# Tuning a minibinder against peptide deformylase

A tyrosine stands beside a run of acidic side chains on one helix of peptide deformylase from Myxococcia. That helix, with the neighboring loops and the protein's N-terminus, is the target of our 70-residue minibinder.

Target sequence: MTTRALRIFPDPVLRERCREIDCFDENLSRLVDDLAESMYAHRGVGLAAPQIGESLRVMVVDVDQREGAPRLLEFVNPRISAADEELEEREEGCLSFPGEAEMVRRPRRVTVQALDRRGQPFEITAEGLLATAMQHEIDHLDGKLFIDYLSRLRRSLVTRRMKKRSREGE

Starting binder: DLERRFREALAASEGEPSLRAWVWVALRRIARRGELMAAKGRSPEEIAAELRRMMEEFKRRLIELVREAQ

This is the structural model for those sequences.
């Protein structure tokens, strides 16, 4: 029951294209639980498996961490099946980029199809923070990071800060 | 006294939504572990020992998480 160590940019695992889940077993259930536990321990609203060192297409999201029970969403093999042409700009951060936040433009509404940990299909259409969170986490599964949406200059500045942070933490 | 520090950490966690959610996930994991062991035919004694170990780890981890949040 140990919170998994977060993989911090520029860790190469964050750039891998993750493999699909084909076996819905106890190992998958442990991965999903590790993701949820790590997300909450780090106060995140989403977490993707490569961020804890697992190159698998699994992610969790909870944008409604309010009073009462958590509203955890667990996605296995997710894909975006529809996206609005209209874009929305929103500030994004990422647990793999501590201290960094940038404005990113994404479709304002998306539909995501996925499986739960038992292999049962579901679909979610969302706007706002949930739409942003789902798109952000799905990008992780493709090795795409929120800094990839920035201008070359802004991306270089973030990259430089993160590399300096990595050397100083060693 | 792990128990006293745990009670203080649990009380502190109630004011922090992410820590409340973490506690919920952790306890769900412990319950599920017990159910899986029972389904595999493990003895009540083995199950109790494992759940006790997980509860101790859970308490220590919560104390750490609350301390880190301060």

All structures and binding effects here come from computation, and none has been measured.

The binder lays its second helix across the target's Asp33, Glu37 and Tyr40, while its third helix meets the target's Met1, Thr3 and Ala41. Each mutant carries substitutions in the binder and is compared with the baseline, the best design up to that point.

## 1. Positions 22, 28 and 36

Changing tryptophan 22 to phenylalanine, arginine 28 to phenylalanine and leucine 36 to tyrosine gives a mutant that scores far below the baseline. It has no reliable pose. In the baseline, Trp22 rests against the target's Glu37, Tyr40 and Ala41, Arg28 forms salt bridges with Asp33 and Glu74, and Leu36 touches Glu26. Phenylalanine cannot make salt bridges, though any of the three substitutions could contribute.

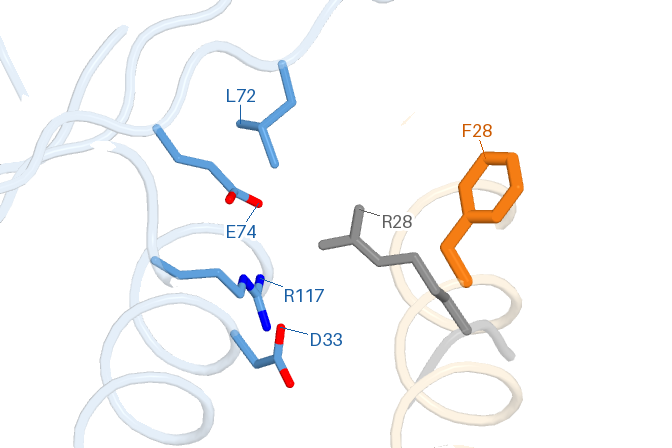
Arginine 28 to phenylalanine near the target's Asp33, Glu74 and Arg117, with the old side chain gray, the new one orange and target residues blue. In every panel, a dashed line is a polar contact in that particular model; the text counts only contacts that most of the models share.

## 2. Positions 20, 28 and 58

Arginine 20 to glutamine, arginine 28 to glutamate and phenylalanine 58 to glutamate are together strongly disfavored by the calculation. The binder cannot be placed with confidence. Arg20 only grazes the target's Gly68 in the baseline, while Phe58 lies against Met1. Glu28 would face two acidic target residues, so repulsion is one plausible cause.

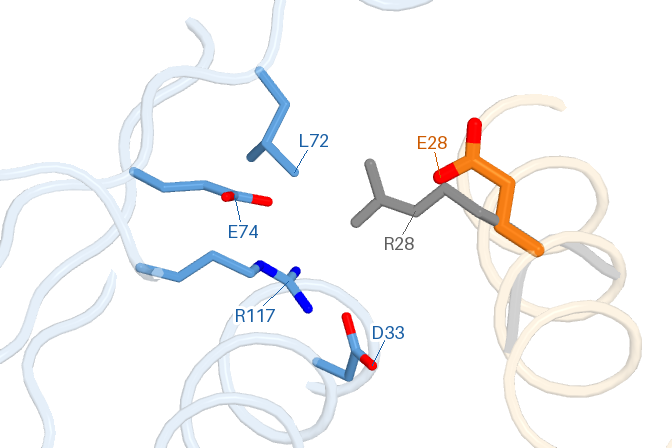
Arginine 28 to glutamate, overlaid on the baseline pose, near the target's Asp33, Glu74 and Arg117.

## 3. Position 65

With leucine 65 to phenylalanine, predicted affinity decreases sharply. Both side chains reach from the third helix to the target's Ala41, but the binder's Trp22 now loses its packing with Tyr40. The ring may crowd this corner, although the contacts hardly explain so large a drop.

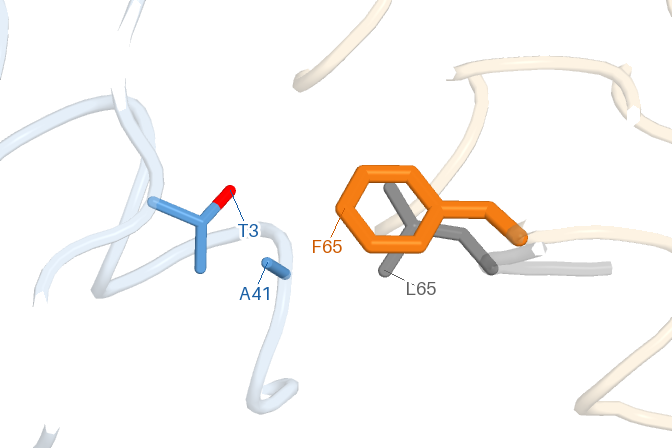
Leucine 65 to phenylalanine beside the target's Thr3 and Ala41.

## 4. Position 28

Arginine 28 to methionine scores far below the baseline. The salt bridges to the target's Asp33 and Glu74 vanish, and methionine finds no lasting partner. The binder's Trp22 gains a contact with Met1. Methionine is long and flexible but neutral, so this single substitution suggests that the positive charge matters, even with the target's Arg117 nearby.

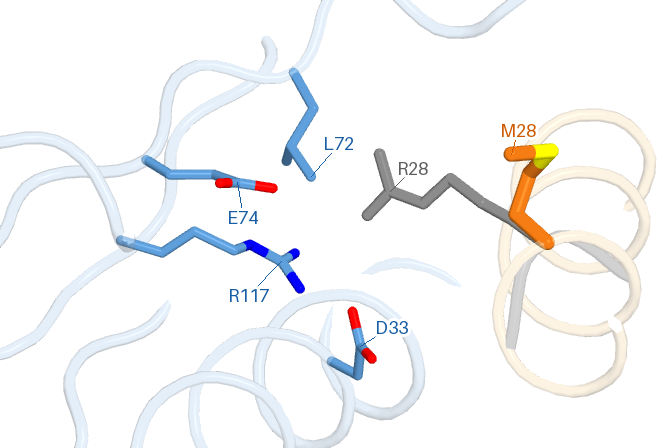
Arginine 28 to methionine among the target's Asp33, Leu72, Glu74 and Arg117.

## 5. Position 21

Alanine 21 to glycine is favored by the calculation and becomes the baseline. Alanine's methyl group sits against the target's Tyr40 and Pro70, which glycine only brushes. Meanwhile, the binder's Ser18 gains packing with Tyr40, and Arg20 hydrogen bonds to the backbone of Arg66. Glycine usually costs helix stability, but here removing a methyl may let the neighbors settle closer to the target.

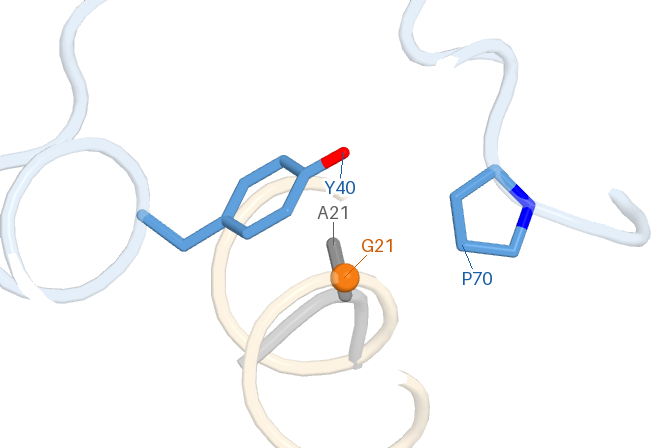
Alanine 21 to glycine opposite the target's Tyr40 and Pro70.

## 6. Positions 29, 32 and 36

Combining arginine 29 to glutamate, arginine 32 to tyrosine and leucine 36 to aspartate makes predicted affinity decrease steeply. No dependable pose emerges. In the baseline, Arg29 pairs with the target's Asp34 and Glu37, Arg32 pairs with Asp33, and Leu36 meets Glu26. Removing two positive charges and adding two negative ones probably sets the helix against this acidic surface.

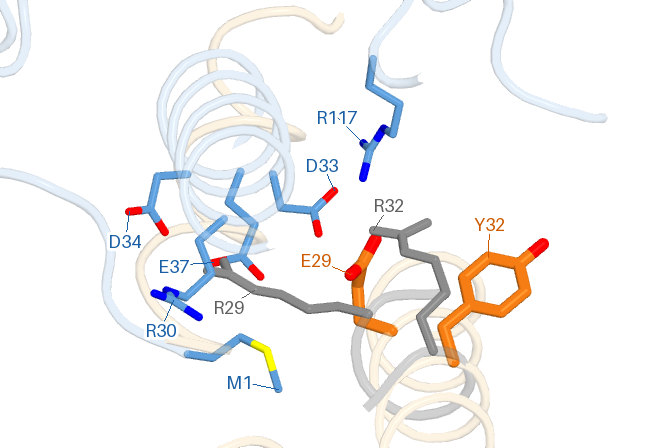
Arginine 32 to tyrosine and arginine 29 to glutamate, overlaid on the baseline pose, near the target's Asp33, Asp34 and Glu37.

## 7. Positions 22, 25 and 36

A mutant with tryptophan 22 to tyrosine, valine 25 to tyrosine and leucine 36 to glutamate scores far below the baseline. Tyr22 keeps tryptophan's partners, while Glu36 loses touch with the target. Tyr25 retains valine's packing with the target's Ala36, Glu37 and Tyr40, reaches Leu72, and hydrogen bonds to Asp33 and Arg117.

However, the binder's Arg28 loses both salt bridges. The large ring at 25 may be displacing it, in which case the added contacts are a poor trade.

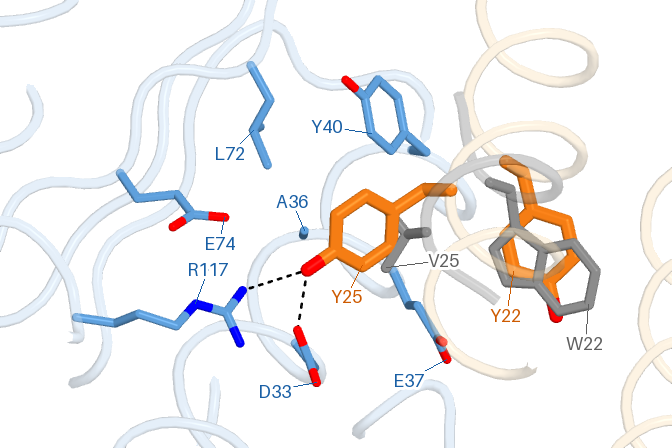
Valine 25 to tyrosine and tryptophan 22 to tyrosine near the target's Asp33, Glu37, Tyr40 and Arg117.

## 8. Positions 16, 22 and 25

With glutamate 16 to aspartate, tryptophan 22 to tyrosine and valine 25 to alanine, predicted affinity increases, and all three are carried forward. In the loop before the second helix, Asp16 forms a salt bridge to the target's Arg43 that Glu16 does not hold in the outgoing baseline. Tyr22 now packs only against Glu37 and Ala25 only against Tyr40, while the binder's Trp24 gains Leu72.

No substitution can take sole credit. Still, Tyr22 appears in both this mutant and the previous one, so it is unlikely to explain that drop alone.

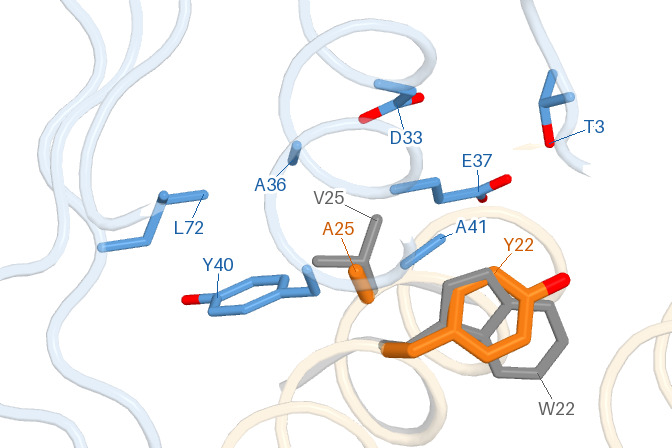
Tryptophan 22 to tyrosine and valine 25 to alanine facing the target's Ala36, Glu37, Tyr40 and Ala41.

## 9. Positions 17, 26 and 36

Proline 17 to arginine, alanine 26 to asparagine and leucine 36 to glutamate score about level with the baseline, which stays in place. Arg17 keeps proline's contact with the target's Gln65, and adds a salt bridge to Asp62 and hydrogen bonds to the Gly44 and Asp62 backbones. Asn26, like alanine, scarcely reaches Glu37. Glu36 puts a negative charge beside the target's Glu26, so gains and losses may cancel.

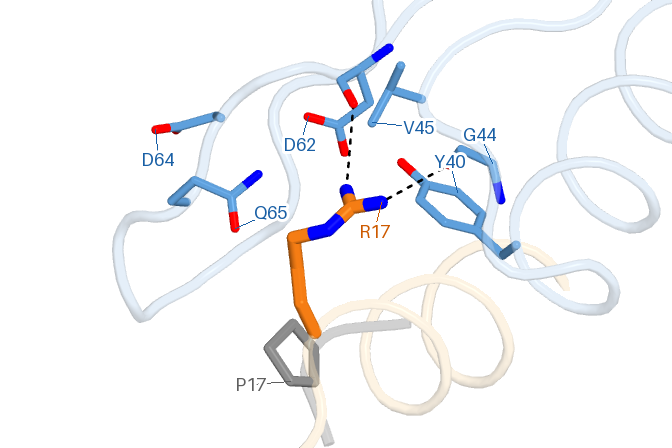
Proline 17 to arginine near the target's Gly44, Asp62 and Gln65.

## 10. Position 61

Arginine 61 to methionine is disfavored by the calculation. Either side chain lies against the target's Thr3, and the binder's Ile30 and Glu57 even gain contacts with Met1. The contacts do not explain the decline, though arginine's charge may suit a generally acidic target.

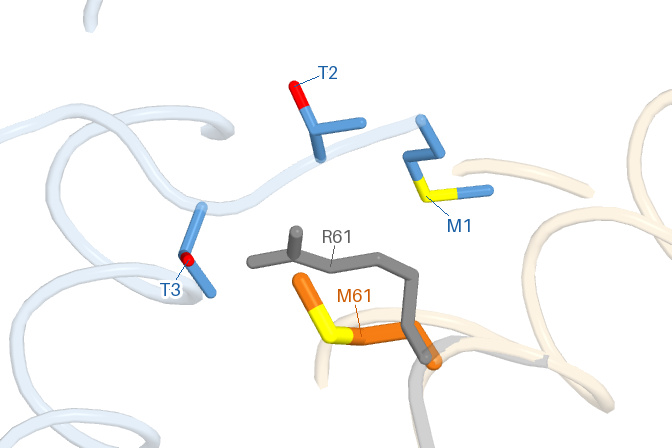
Arginine 61 to methionine beside the target's Met1, Thr2 and Thr3.

## 11. Position 29

Predicted affinity decreases greatly with arginine 29 to tyrosine. The calculation no longer settles on a trustworthy pose. In the baseline, Arg29 runs along the target's Asp33 and bridges Asp34 and Glu37. A rigid, neutral ring cannot balance those carboxylates, which suggests that this arginine is a second charged anchor.

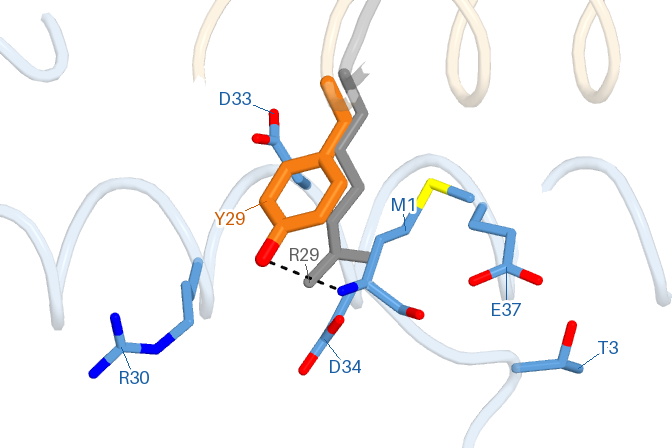
Arginine 29 to tyrosine near the target's Asp33, Asp34 and Glu37.

## 12. Positions 20, 28 and 40

The calculation strongly disfavors arginine 20 to methionine, arginine 28 to tyrosine and lysine 40 to asparagine together. The pose is again uncertain. These substitutions remove the side chains that hydrogen bond to the target's Arg66 backbone and form salt bridges with Glu74 and Glu26, respectively. Given mutant 4, losing Arg28 could be enough, so we learn little about the other two.

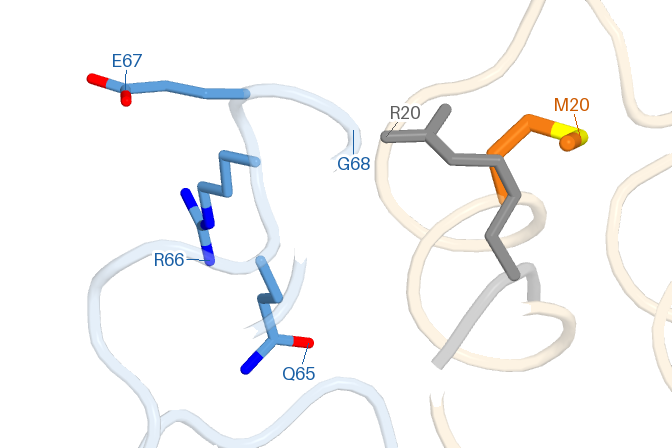
Arginine 20 to methionine by the target loop from Gln65 to Gly68.

## 13. Positions 21, 24 and 28

Glycine 21 to valine, tryptophan 24 to isoleucine and arginine 28 to leucine score far below the baseline. The binder shifts on the target. Val21 presses against the target's Tyr40, Gln65, Gly68 and Pro70, where glycine makes little contact. Ile24 keeps Pro70 but loses Leu72, and Leu28 gives up the Glu74 salt bridge. Bulk at 21 may push the helix aside, but its effect cannot be separated from the other substitutions.

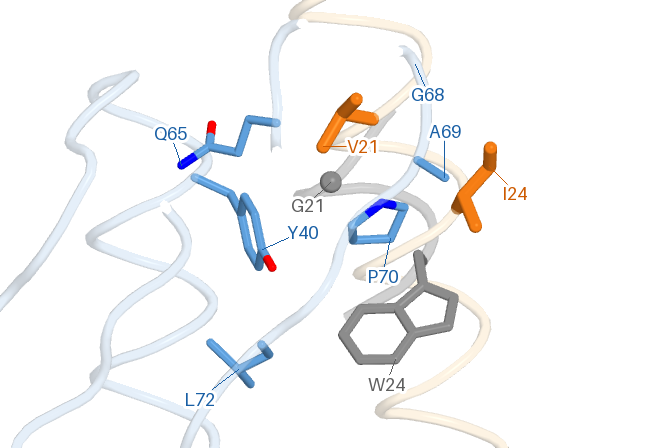
Glycine 21 to valine and tryptophan 24 to isoleucine near the target's Tyr40, Pro70 and Leu72.

## 14. Position 68

Glutamate 68 to aspartate leaves predicted affinity essentially unchanged and is not adopted. Near the end of the binder's third helix, neither side chain makes a persistent contact with the target, and the charge stays the same.

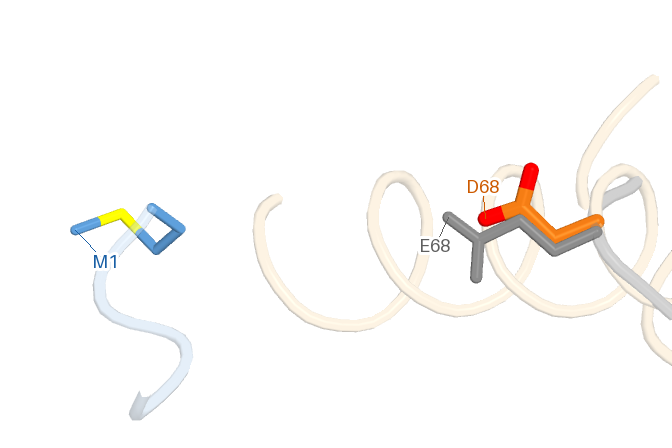
Glutamate 68 to aspartate, shown with the target's Met1.

## 15. Position 18

Serine 18 to proline scores above the baseline and replaces it. Both residues lie against the target's Arg43, and the binder's Arg29 gains a hydrogen bond to the Asp33 backbone. Position 18 is in the first turn of the second helix, where proline fits well. Its ring may stiffen that turn and steady the helix.

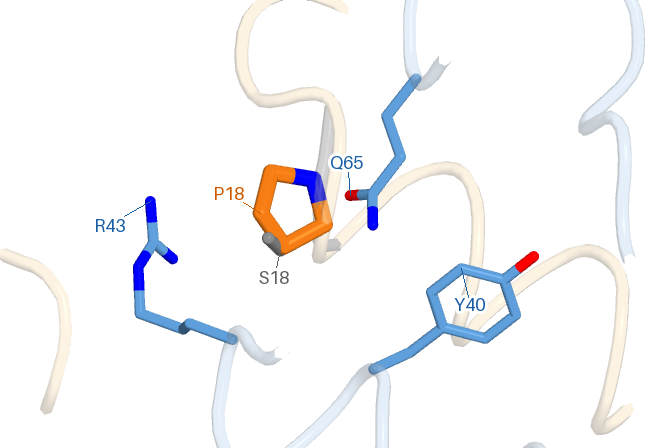
Serine 18 to proline near the target's Tyr40, Arg43 and Gln65.

## 16. Positions 29, 57 and 58

With arginine 29 to glutamine, glutamate 57 to alanine and phenylalanine 58 to histidine, predicted affinity decreases substantially. Gln29 keeps arginine's contacts with the target's Met1 and Asp33, but offers only a hydrogen bond to Glu37 in place of salt bridges to Asp34 and Glu37. Ala57 loses glutamate's hold on Met1, while His58 gains a contact there. The result fits a need for positive charge at 29, without isolating it.

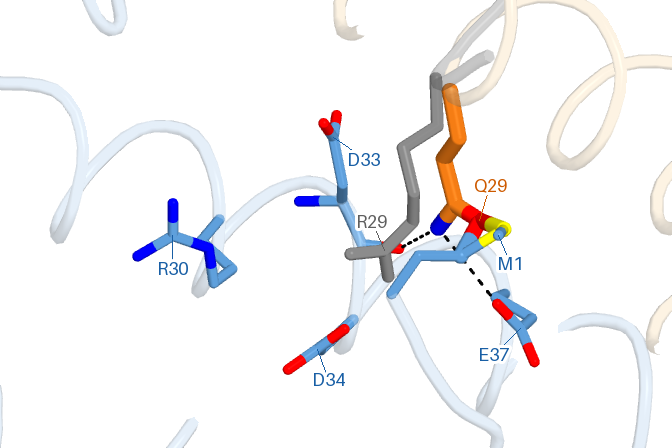
Arginine 29 to glutamine near the target's Met1, Asp33, Asp34 and Glu37.

## What this target wants

The best design is mutant 15, which carries Asp16, Pro18, Gly21, Tyr22 and Ala25. It scores far above the starting binder, with a confidently predicted interface.

Final binder: DLERRFREALAASEGDPPLRGYVWAALRRIARRGELMAAKGRSPEEIAAELRRMMEEFKRRLIELVREAQ

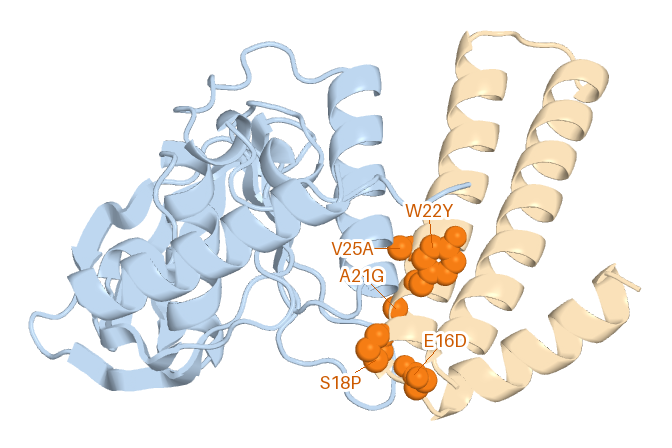
The final complex, with the target pale blue, the binder pale orange and side chains that differ from the start as orange spheres.

Above all, the predictions favor arginines facing the target's acidic patch: Arg28 for Asp33 and Glu74, and Arg29 for Asp34 and Glu37. Every mutant that replaces either scores far lower. The binder's Arg32 also pairs with Asp33, but is never tested alone.

Opposite the target's Tyr40, the predictions favor small residues, with glycine at 21 and, less certainly, alanine at 25. Proline is favored at 18, and the neighboring Asp16 supplies a negative charge for the target's Arg43. The binder's Tyr22 rests on Glu37, and Trp24 covers Pro70 and Leu72. On the third helix, Glu57 holds the target's Met1, arginine is preferred to methionine at 61, and leucine to phenylalanine at 65.

The calculations argue against neutral or acidic residues at 28 and 29, and suggest caution with bulk at 21, 25 and 65. Extra contacts are not enough to raise predicted affinity, especially when they come at the expense of the arginine salt bridges.